A tryptophan in a loop, with a tyrosine beside it, is the landmark of this site on a transglycosylase SLT domain-containing protein from Kutzneria. The site also takes in an N-terminal helix rich in leucine and alanine.

Target sequence: MIQALSRLAAVAASALLAGSVPGAVPPAHVQASAPVEHEKCKSVSRSEGDQYSAAQLAKLAKDAGFTGDGLVNAVAVALAESSGFTHALLVNENCTRDRGLWQINDYWHPEVTEQQAFDPVENAKAAFDISSQGANWDQWSTWESGAYKDYLPDAEQAVHTPA

The starting design is an 85-residue, three-helix minibinder: DIPYKSFSKKQQKEVRKLAKRFTKLYKKIRKSLSDQEKEDFETILMVLYQVILMFEEAEREGNDGDVAVPEAQYNVIMELAEIMQ

This is the structural model for those sequences.
Amino acid sequence: MIQALSRLAAVAASALLAGSVPGAVPPAHVQASAPVEHEKCKSVSRSEGDQYSAAQLAKLAKDAGFTGDGLVNAVAVALAESSGFTHALLVNENCTRDRGLWQINDYWHPEVTEQQAFDPVENAKAAFDISSQGANWDQWSTWESGAYKDYLPDAEQAVHTPA
Amino acid sequence: DIPYKSFSKKQQKEVRKLAKRFTKLYKKIRKSLSDQEKEDFETILMVLYQVILMFEEAEREGNDGDVAVPEAQYNVIMELAEIMQ
């Protein structure tokens, strides 16, 4: 398998060089990560759609299957990642996109369509799966940086307060 | 003129499933890969990503039908599907 993939990668490299022509496609004919245009990748609005409160996020995450500490962490991470905006969008330095409440990356999670990523219910389901049911948040930058901790008080209150 | 091949809507869904399987494989084994092998995997992932972006753009334009993709990229995806079976 690895040798077949290495041969395919040589063909894929040629395809990337040849395939940059057909319109609408981002011009990421990347010779590695070096030739990314910062200004072009940052032209997209960051906060759009409805804004979910901590209480609304708690219900959404509970309905997606999060429980216990995973539920509290899910609410805190969503607040840190998107401020609760259903259509939050971040264009990364490599021109990939983090989308919606839990900022689901389109490159690393190609099974999640744009429509699903901006749907609150589908975004929460994706976050539930990607986080291994709330047990592993290592793929989220606000978890790795600790920024989510600023939102733990709001998340705990929302989760432990009856609707 | 660059030759093109089309993905039906059903095939577009299968490409996303293939990309999910390949991404999961890469994440599982990447710590054991050499730098060159990582670059090889990421080159293939970039083809998948660019093709999926074409599907997303067509969908934003209201196109519910086939999406034409440069044949070179189409062939990479078809060969990946063969390897991943």
């Amino acid at each position: 398998m690895i040798q077949a993939l290495s041969r395919l990668a040589a063909v894929a490299a040629s395809a990337l060089l040849a395939g940059s022509v057909p319109g609408a496609v981002p011009p990421a004919h990347v010779q590695a990560s070096a030739p990314v245009e910062h200004e072009k990748c940052k032209s997209v609005s960051r906060s759009e759609g409805d804004q979910y409160s901590a209480a609304q996020l708690a219900k959404l995450a509970k309905d997606a299957g999060f429980t216990g500490d995973g539920l509290v962490n899910a609410v805190a991470v969503a607040l840190a990642e998107s401020s609760g905006f259903t259509h939050a969008l971040l264009v990364n330095e490599n021109c990939t996109r983090d989308r919606g409440l839990w900022q689901i990356n389109d490159y690393w999670h190609p099974e999640v369509t744009e429509q699903q990523a901006f749907d609150p219910v589908e975004n929460a389901k994706a976050a539930f799966d990607i986080s291994s049911q709330g047990a592993n948040w290592d793929q989220w930058s606000t978890w790795e940086s600790g920024a989510y901790k600023d939102y733990l008080p709001d998340a705990e209150q929302a989760v432990h307060t009856p609707a | 003129d660059i030759p093109y091949k089309s993905f039906s809507k059903k095939q577009q869904k299968e490409v996303r499933k293939l990309a999910k399987r390949f991404t999961k494989l890469y994440k599982k084994i990447r710590k054991s890969l050499s730098d060159q092998e990582k670059e090889d995997f990421e080159t293939i992932l970039m083809v998948l990503y660019q093709v999926i972006l074409m599907f997303e753009e067509a969908e934003r334009e209201g196109n519910d039908g086939d999406v034409a993709v440069p044949e070179a990229q189409y062939n990479v995806i078809m060969e990946l599907a063969e390897i991943m079976q």

Binder helices 1 and 2 meet the loop around that tryptophan, target W108, and all three touch the target's N-terminal helix. Every structure here is computed, and every effect on binding is a judgement drawn from the modelled interface, not a measurement. All mutations are in the binder.

## Trial 1: Positions 54 and 79

Q: What happens with M54F in helix 2 and E79R in helix 3?

A: The pair is predicted to be damaging and is dropped. Binder M54 grazes target P22, whereas phenylalanine finds no steady partner. Position 79 reverses its charge but still rests on target L8. Either mutation could be responsible.

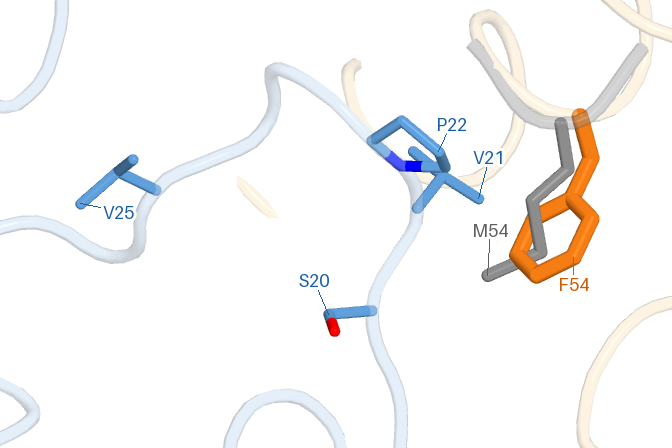
M54F is shown near target S20, V21, P22 and V25, with the old side chain gray, the new one orange and target residues blue. The close-ups each come from a single predicted structure, whose polar contacts are dashed; only those that persist from model to model count as bonds in the text.

## Trial 2: Position 56

Q: What does shortening an acidic side chain in helix 2, E56D, do?

A: The variant is predicted to bind more tightly and becomes the best design so far. Both acids hydrogen-bond to the backbone of target E114 while lying near its negative charge. Elsewhere, binder K20 gains a salt bridge to target E111. The shorter side chain may let the binder settle more comfortably here.

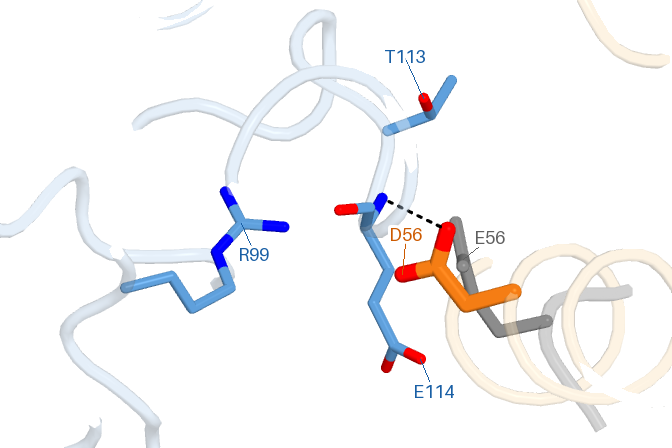
E56D is shown with target R99, T113 and E114.

## Trial 3: Positions 41 and 56

Q: How do F41I and D56L, both in helix 2, fare together?

A: They are predicted to be severely damaging and are discarded. Beforehand, binder F41 lies against target I2 and L5, and binder D56 bonds to the backbone of target E114. The variant cannot be placed reliably, so its contacts are unknown. A leucine side chain cannot make that hydrogen bond, but this trial alone cannot assign the blame.

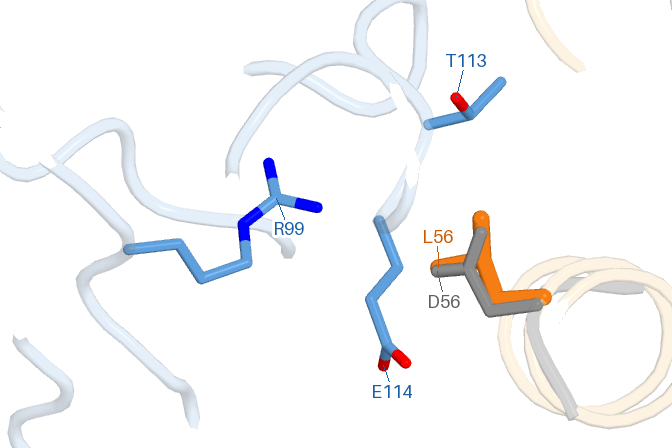
D56L is laid onto the earlier design's pose, beside target R99, T113 and E114.

## Trial 4: Position 46

Q: What follows when M46E puts a charge into helix 2?

A: Binding is predicted to weaken, so methionine stays. Glutamate still touches target L16 and adds a hydrogen bond to target H38. Binder Q73 gains contact with target A15, while binder Q50 loses target L16. The new bond may not repay the cost of placing a charge beside a leucine.

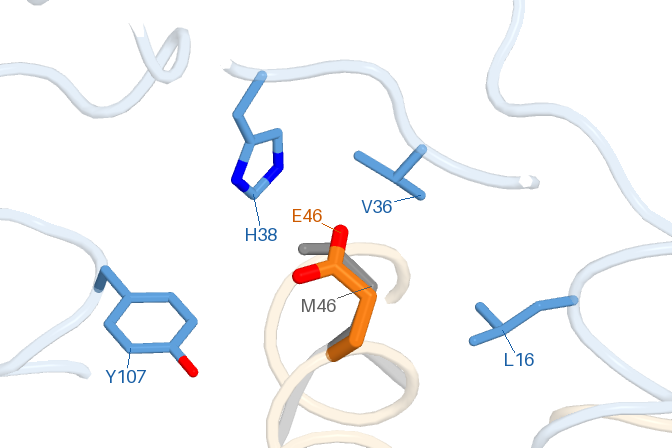
M46E is shown among target L16, V36, H38 and Y107.

## Trial 5: Positions 29 and 73

Q: What comes of pairing I29V in helix 1 with Q73I in helix 3?

A: This design is predicted to bind more weakly and is set aside. The smaller valine gives up a faint contact with target I2. Binder Q73 only brushes target A15 and G19, whereas isoleucine sits properly against A15, but binder Q50 loses target L16. The two mutations' effects cannot be separated.

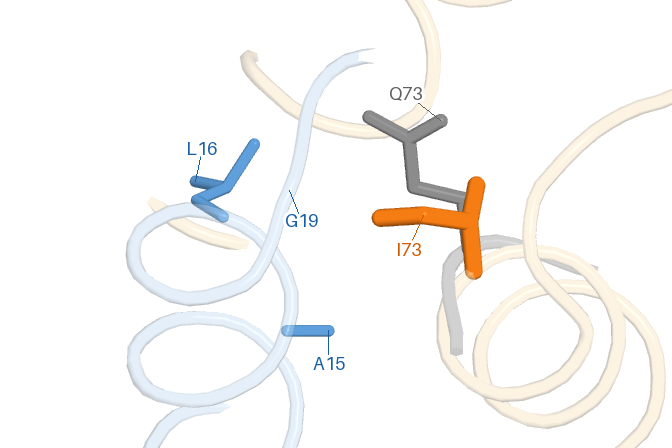
Q73I is shown near target A15, L16 and G19.

## Trial 6: Position 45

Q: How does a longer, more flexible side chain in helix 2, L45M, perform?

A: It is predicted to be damaging, and leucine is retained. Leucine contacts target Y107, and methionine reaches W108 too. Binder Y4, Q50 and M54 also gain contacts, but the salt bridge from binder K20 to target E111 disappears. That loss may contribute, and touching more of the target need not mean fitting it better.

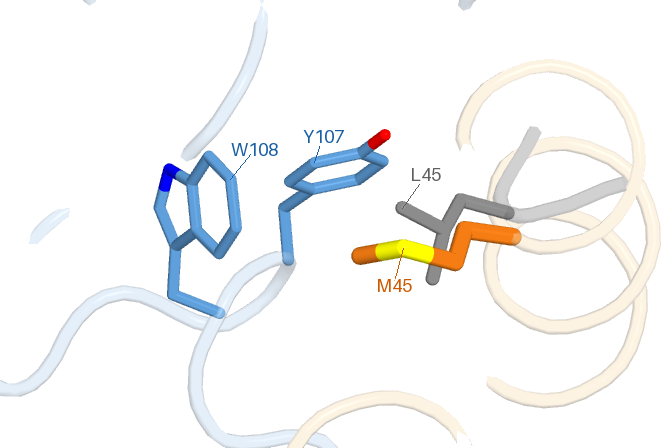
L45M is shown beside target Y107 and W108.

## Trial 7: Position 33

Q: What does the same exchange do in a binder loop, as L33M?

A: The variant is predicted to bind much more weakly and is rejected. A glancing contact with target I2 vanishes, and binder I52 parts from target P110. These small changes do not explain so large an effect.

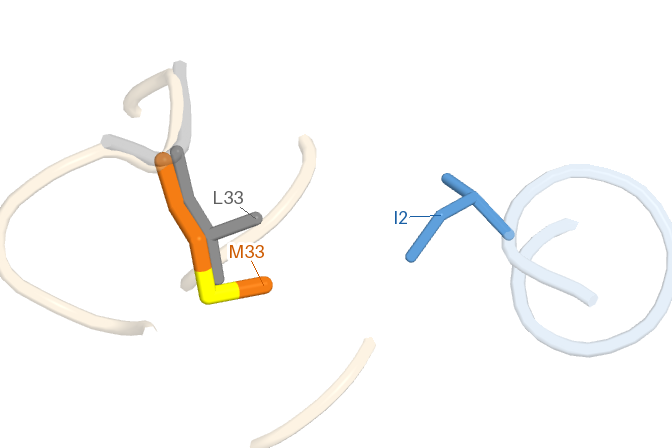
L33M is shown near target I2.

## Trial 8: Position 41

Q: What does F41I do on its own?

A: It is predicted to be tolerated, without a gain, so phenylalanine stays. Isoleucine keeps the contact with target L5 but no longer reaches I2. This suggests that the damage in trial 3 comes from D56L, alone or through the combination.

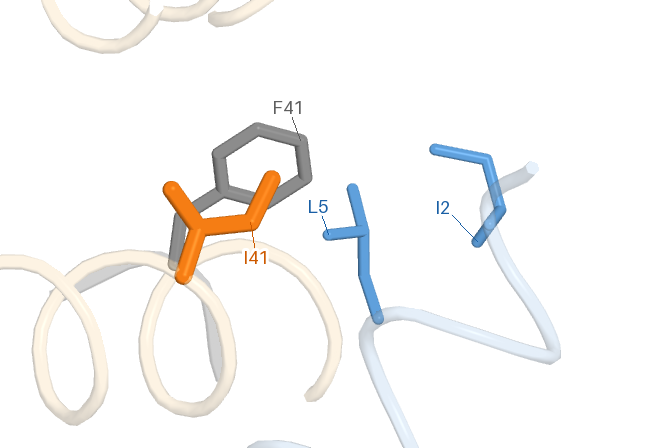
F41I is shown with target I2 and L5.

## Trial 9: Position 40

Q: What is the effect of lengthening an acid in helix 2 with D40E?

A: Predicted binding is about the same, and the mutation is not kept. Either acid hydrogen-bonds to target S6 and lies against S6 and A9, which probably makes them interchangeable. Binder E37 loses target I2 at no evident cost.

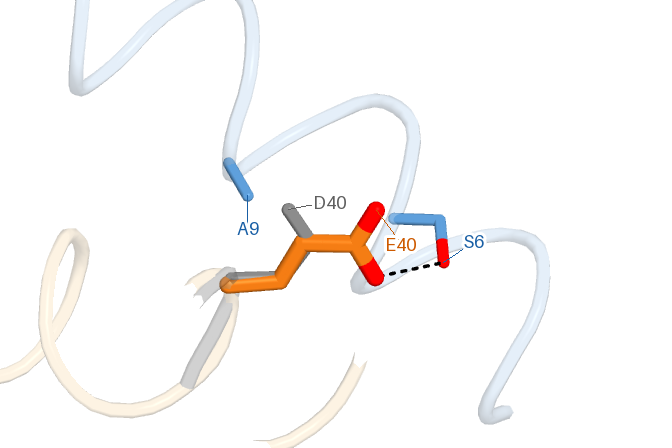
D40E is shown beside target S6 and A9.

## Trial 10: Position 1

Q: And that same lengthening at the binder's N-terminus, D1E?

A: It is predicted to be neutral, leaving the best design so far unchanged. Neither residue holds a lasting contact with the target, which likely explains the result.

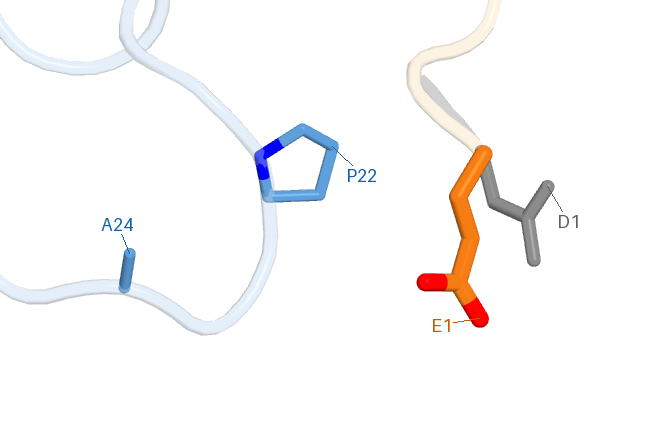
D1E is shown with target P22 and A24.

## Trial 11: Positions 44 and 80

Q: What happens when I44Y and L80W bring aromatic rings to helices 2 and 3?

A: Far weaker binding is predicted, and both are dropped. Binder I44 nestles among target L5, L8 and A9, but tyrosine keeps only L8. Binder L80 also rests on target L8, which tryptophan merely skims. The binder shifts, and its E37 and D40 lose target I2 and S6, respectively. One or both rings are probably too bulky here.

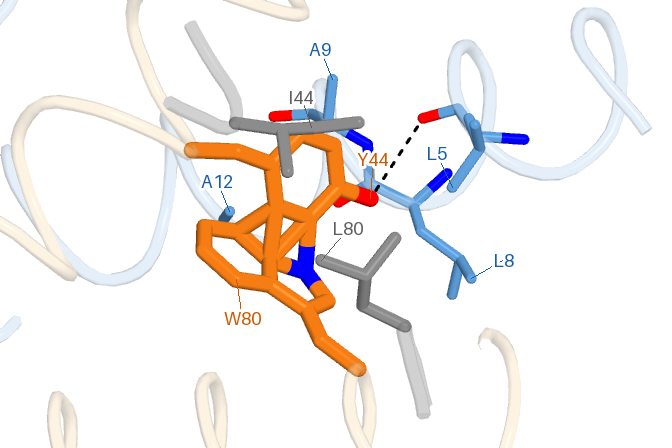
I44Y and L80W are shown against target L5, L8, A9 and A12.

## Trial 12: Positions 23 and 46

Q: How does T23I in helix 1 fare alongside M46E?

A: The pair is predicted to be advantageous, and both join E56D in the best design so far. Threonine touches target W108, while isoleucine spans W108 and P110. Binder E46 keeps methionine's contact with target L16, which binder Q50 again loses. Only T23I distinguishes this design from that of trial 4, so it earns the credit, plausibly because a nonpolar side chain suits the tryptophan and proline rings.

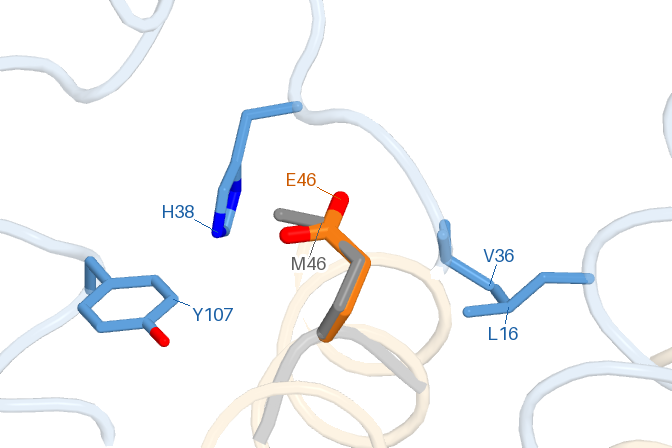
M46E is shown with target L16, V36, H38 and Y107.

## Trial 13: Positions 27 and 76

Q: What results from K27N in helix 1 with V76F in helix 3?

A: The combination is predicted to be damaging and is left behind. Lysine lies along target W108 and hydrogen-bonds to Q139, whereas asparagine hardly reaches W108 and loses the bond. Phenylalanine keeps valine's contacts with target L8 and A12, but not V11. Binder Y26, T43 and I44 also lose contacts, although binder E59 gains a hydrogen bond to the backbone of target E114. Lost reach, added bulk or both may be responsible.

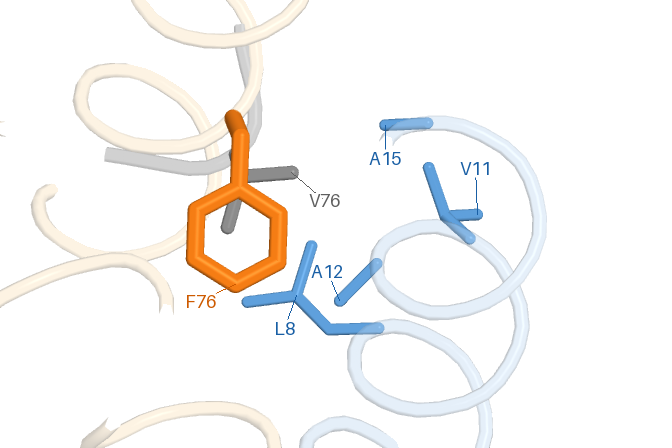
V76F is shown among target L8, V11, A12 and A15.

## Trial 14: Position 80

Q: What does L80P do in helix 3?

A: It is predicted to be highly damaging, so leucine remains. The contact with target L8 disappears, and binder Y26, F41 and I52 lose target W108, I2 and P110, respectively. Proline lacks the backbone NH used in helical hydrogen bonds, so a distorted helix could explain these distant losses.

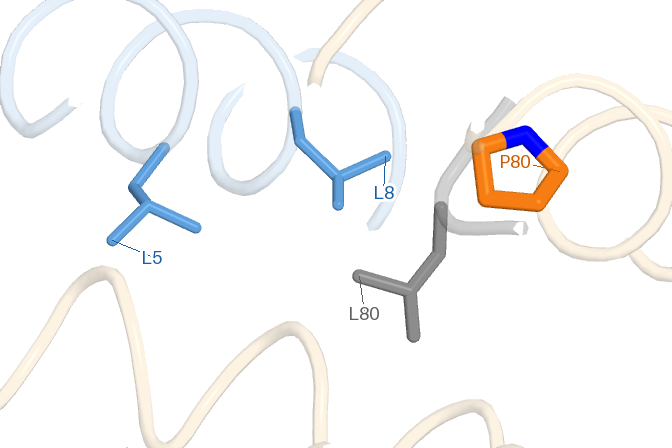
L80P is shown near target L5 and L8.

## Trial 15: Positions 20 and 33

Q: What if K20L removes a charge from helix 1 while L33D adds one to the following loop?

A: Together they are predicted to be tolerated, but are not carried forward. Leucine touches target E111 as lysine does, and aspartate gives up the slight contact with target I2. Binder D56 gains a salt bridge to target R99 but nears the like-charged D106, and binder E59 bonds to the backbone of target E114. Since L33M also loses target I2, that loss alone is unlikely to explain trial 7.

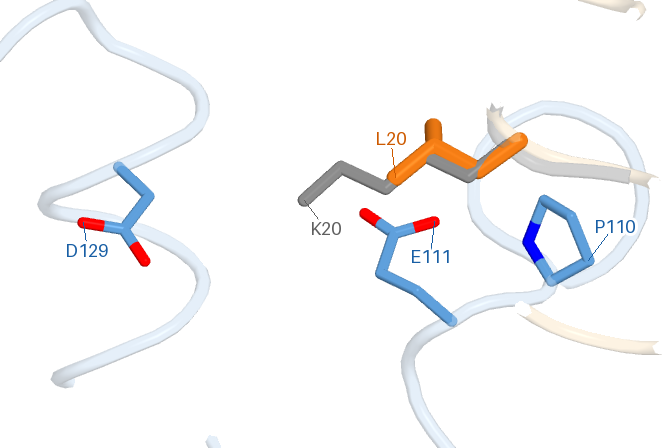
K20L is shown with target P110, E111 and D129.

## What this target wants

The overall best design comes from trial 12 and carries T23I, M46E and E56D. It is predicted to bind far more tightly than the start, with a confidently modelled interface.

Final sequence: DIPYKSFSKKQQKEVRKLAKRFIKLYKKIRKSLSDQEKEDFETILEVLYQVILMFDEAEREGNDGDVAVPEAQYNVIMELAEIMQ

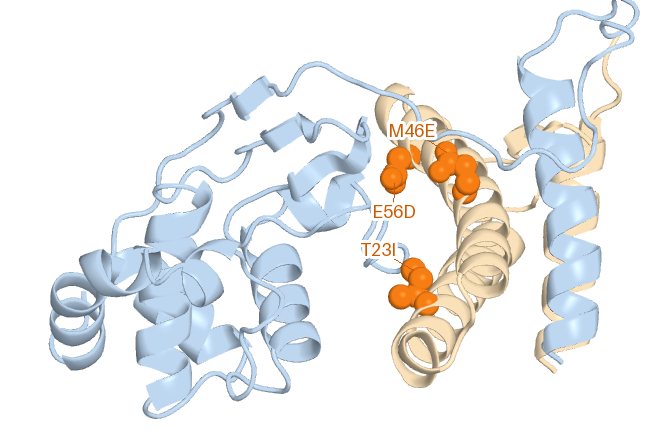
The whole final complex is shown with the target pale blue, the binder pale orange and the side chains that differ from the start as orange spheres.

Along the target's N-terminal helix, the predictions favor aliphatic side chains at binder I44, V76 and L80, all meeting target L8. Binder position 41 accepts phenylalanine or isoleucine against target L5, and position 40 accepts either acid as a partner for target S6.

Around target Y107, W108 and P110, they favor isoleucine at binder position 23 and leucine over methionine at 45. The best design also keeps hydrogen bonds from binder K27 to target Q139, binder Y49 to target D106 and binder R16 to the backbone of target P110, though none is tested alone. At binder position 56, aspartate is the preferred partner for the backbone of target E114. Binder E46 appears to be a passenger, since alone it is predicted to be damaging.

The predictions argue against proline at binder position 80 and, for unclear reasons, methionine at 33. With less certainty, because these mutations come in pairs, they also discourage leucine at 56 and aromatic rings at 44, 76 and 80.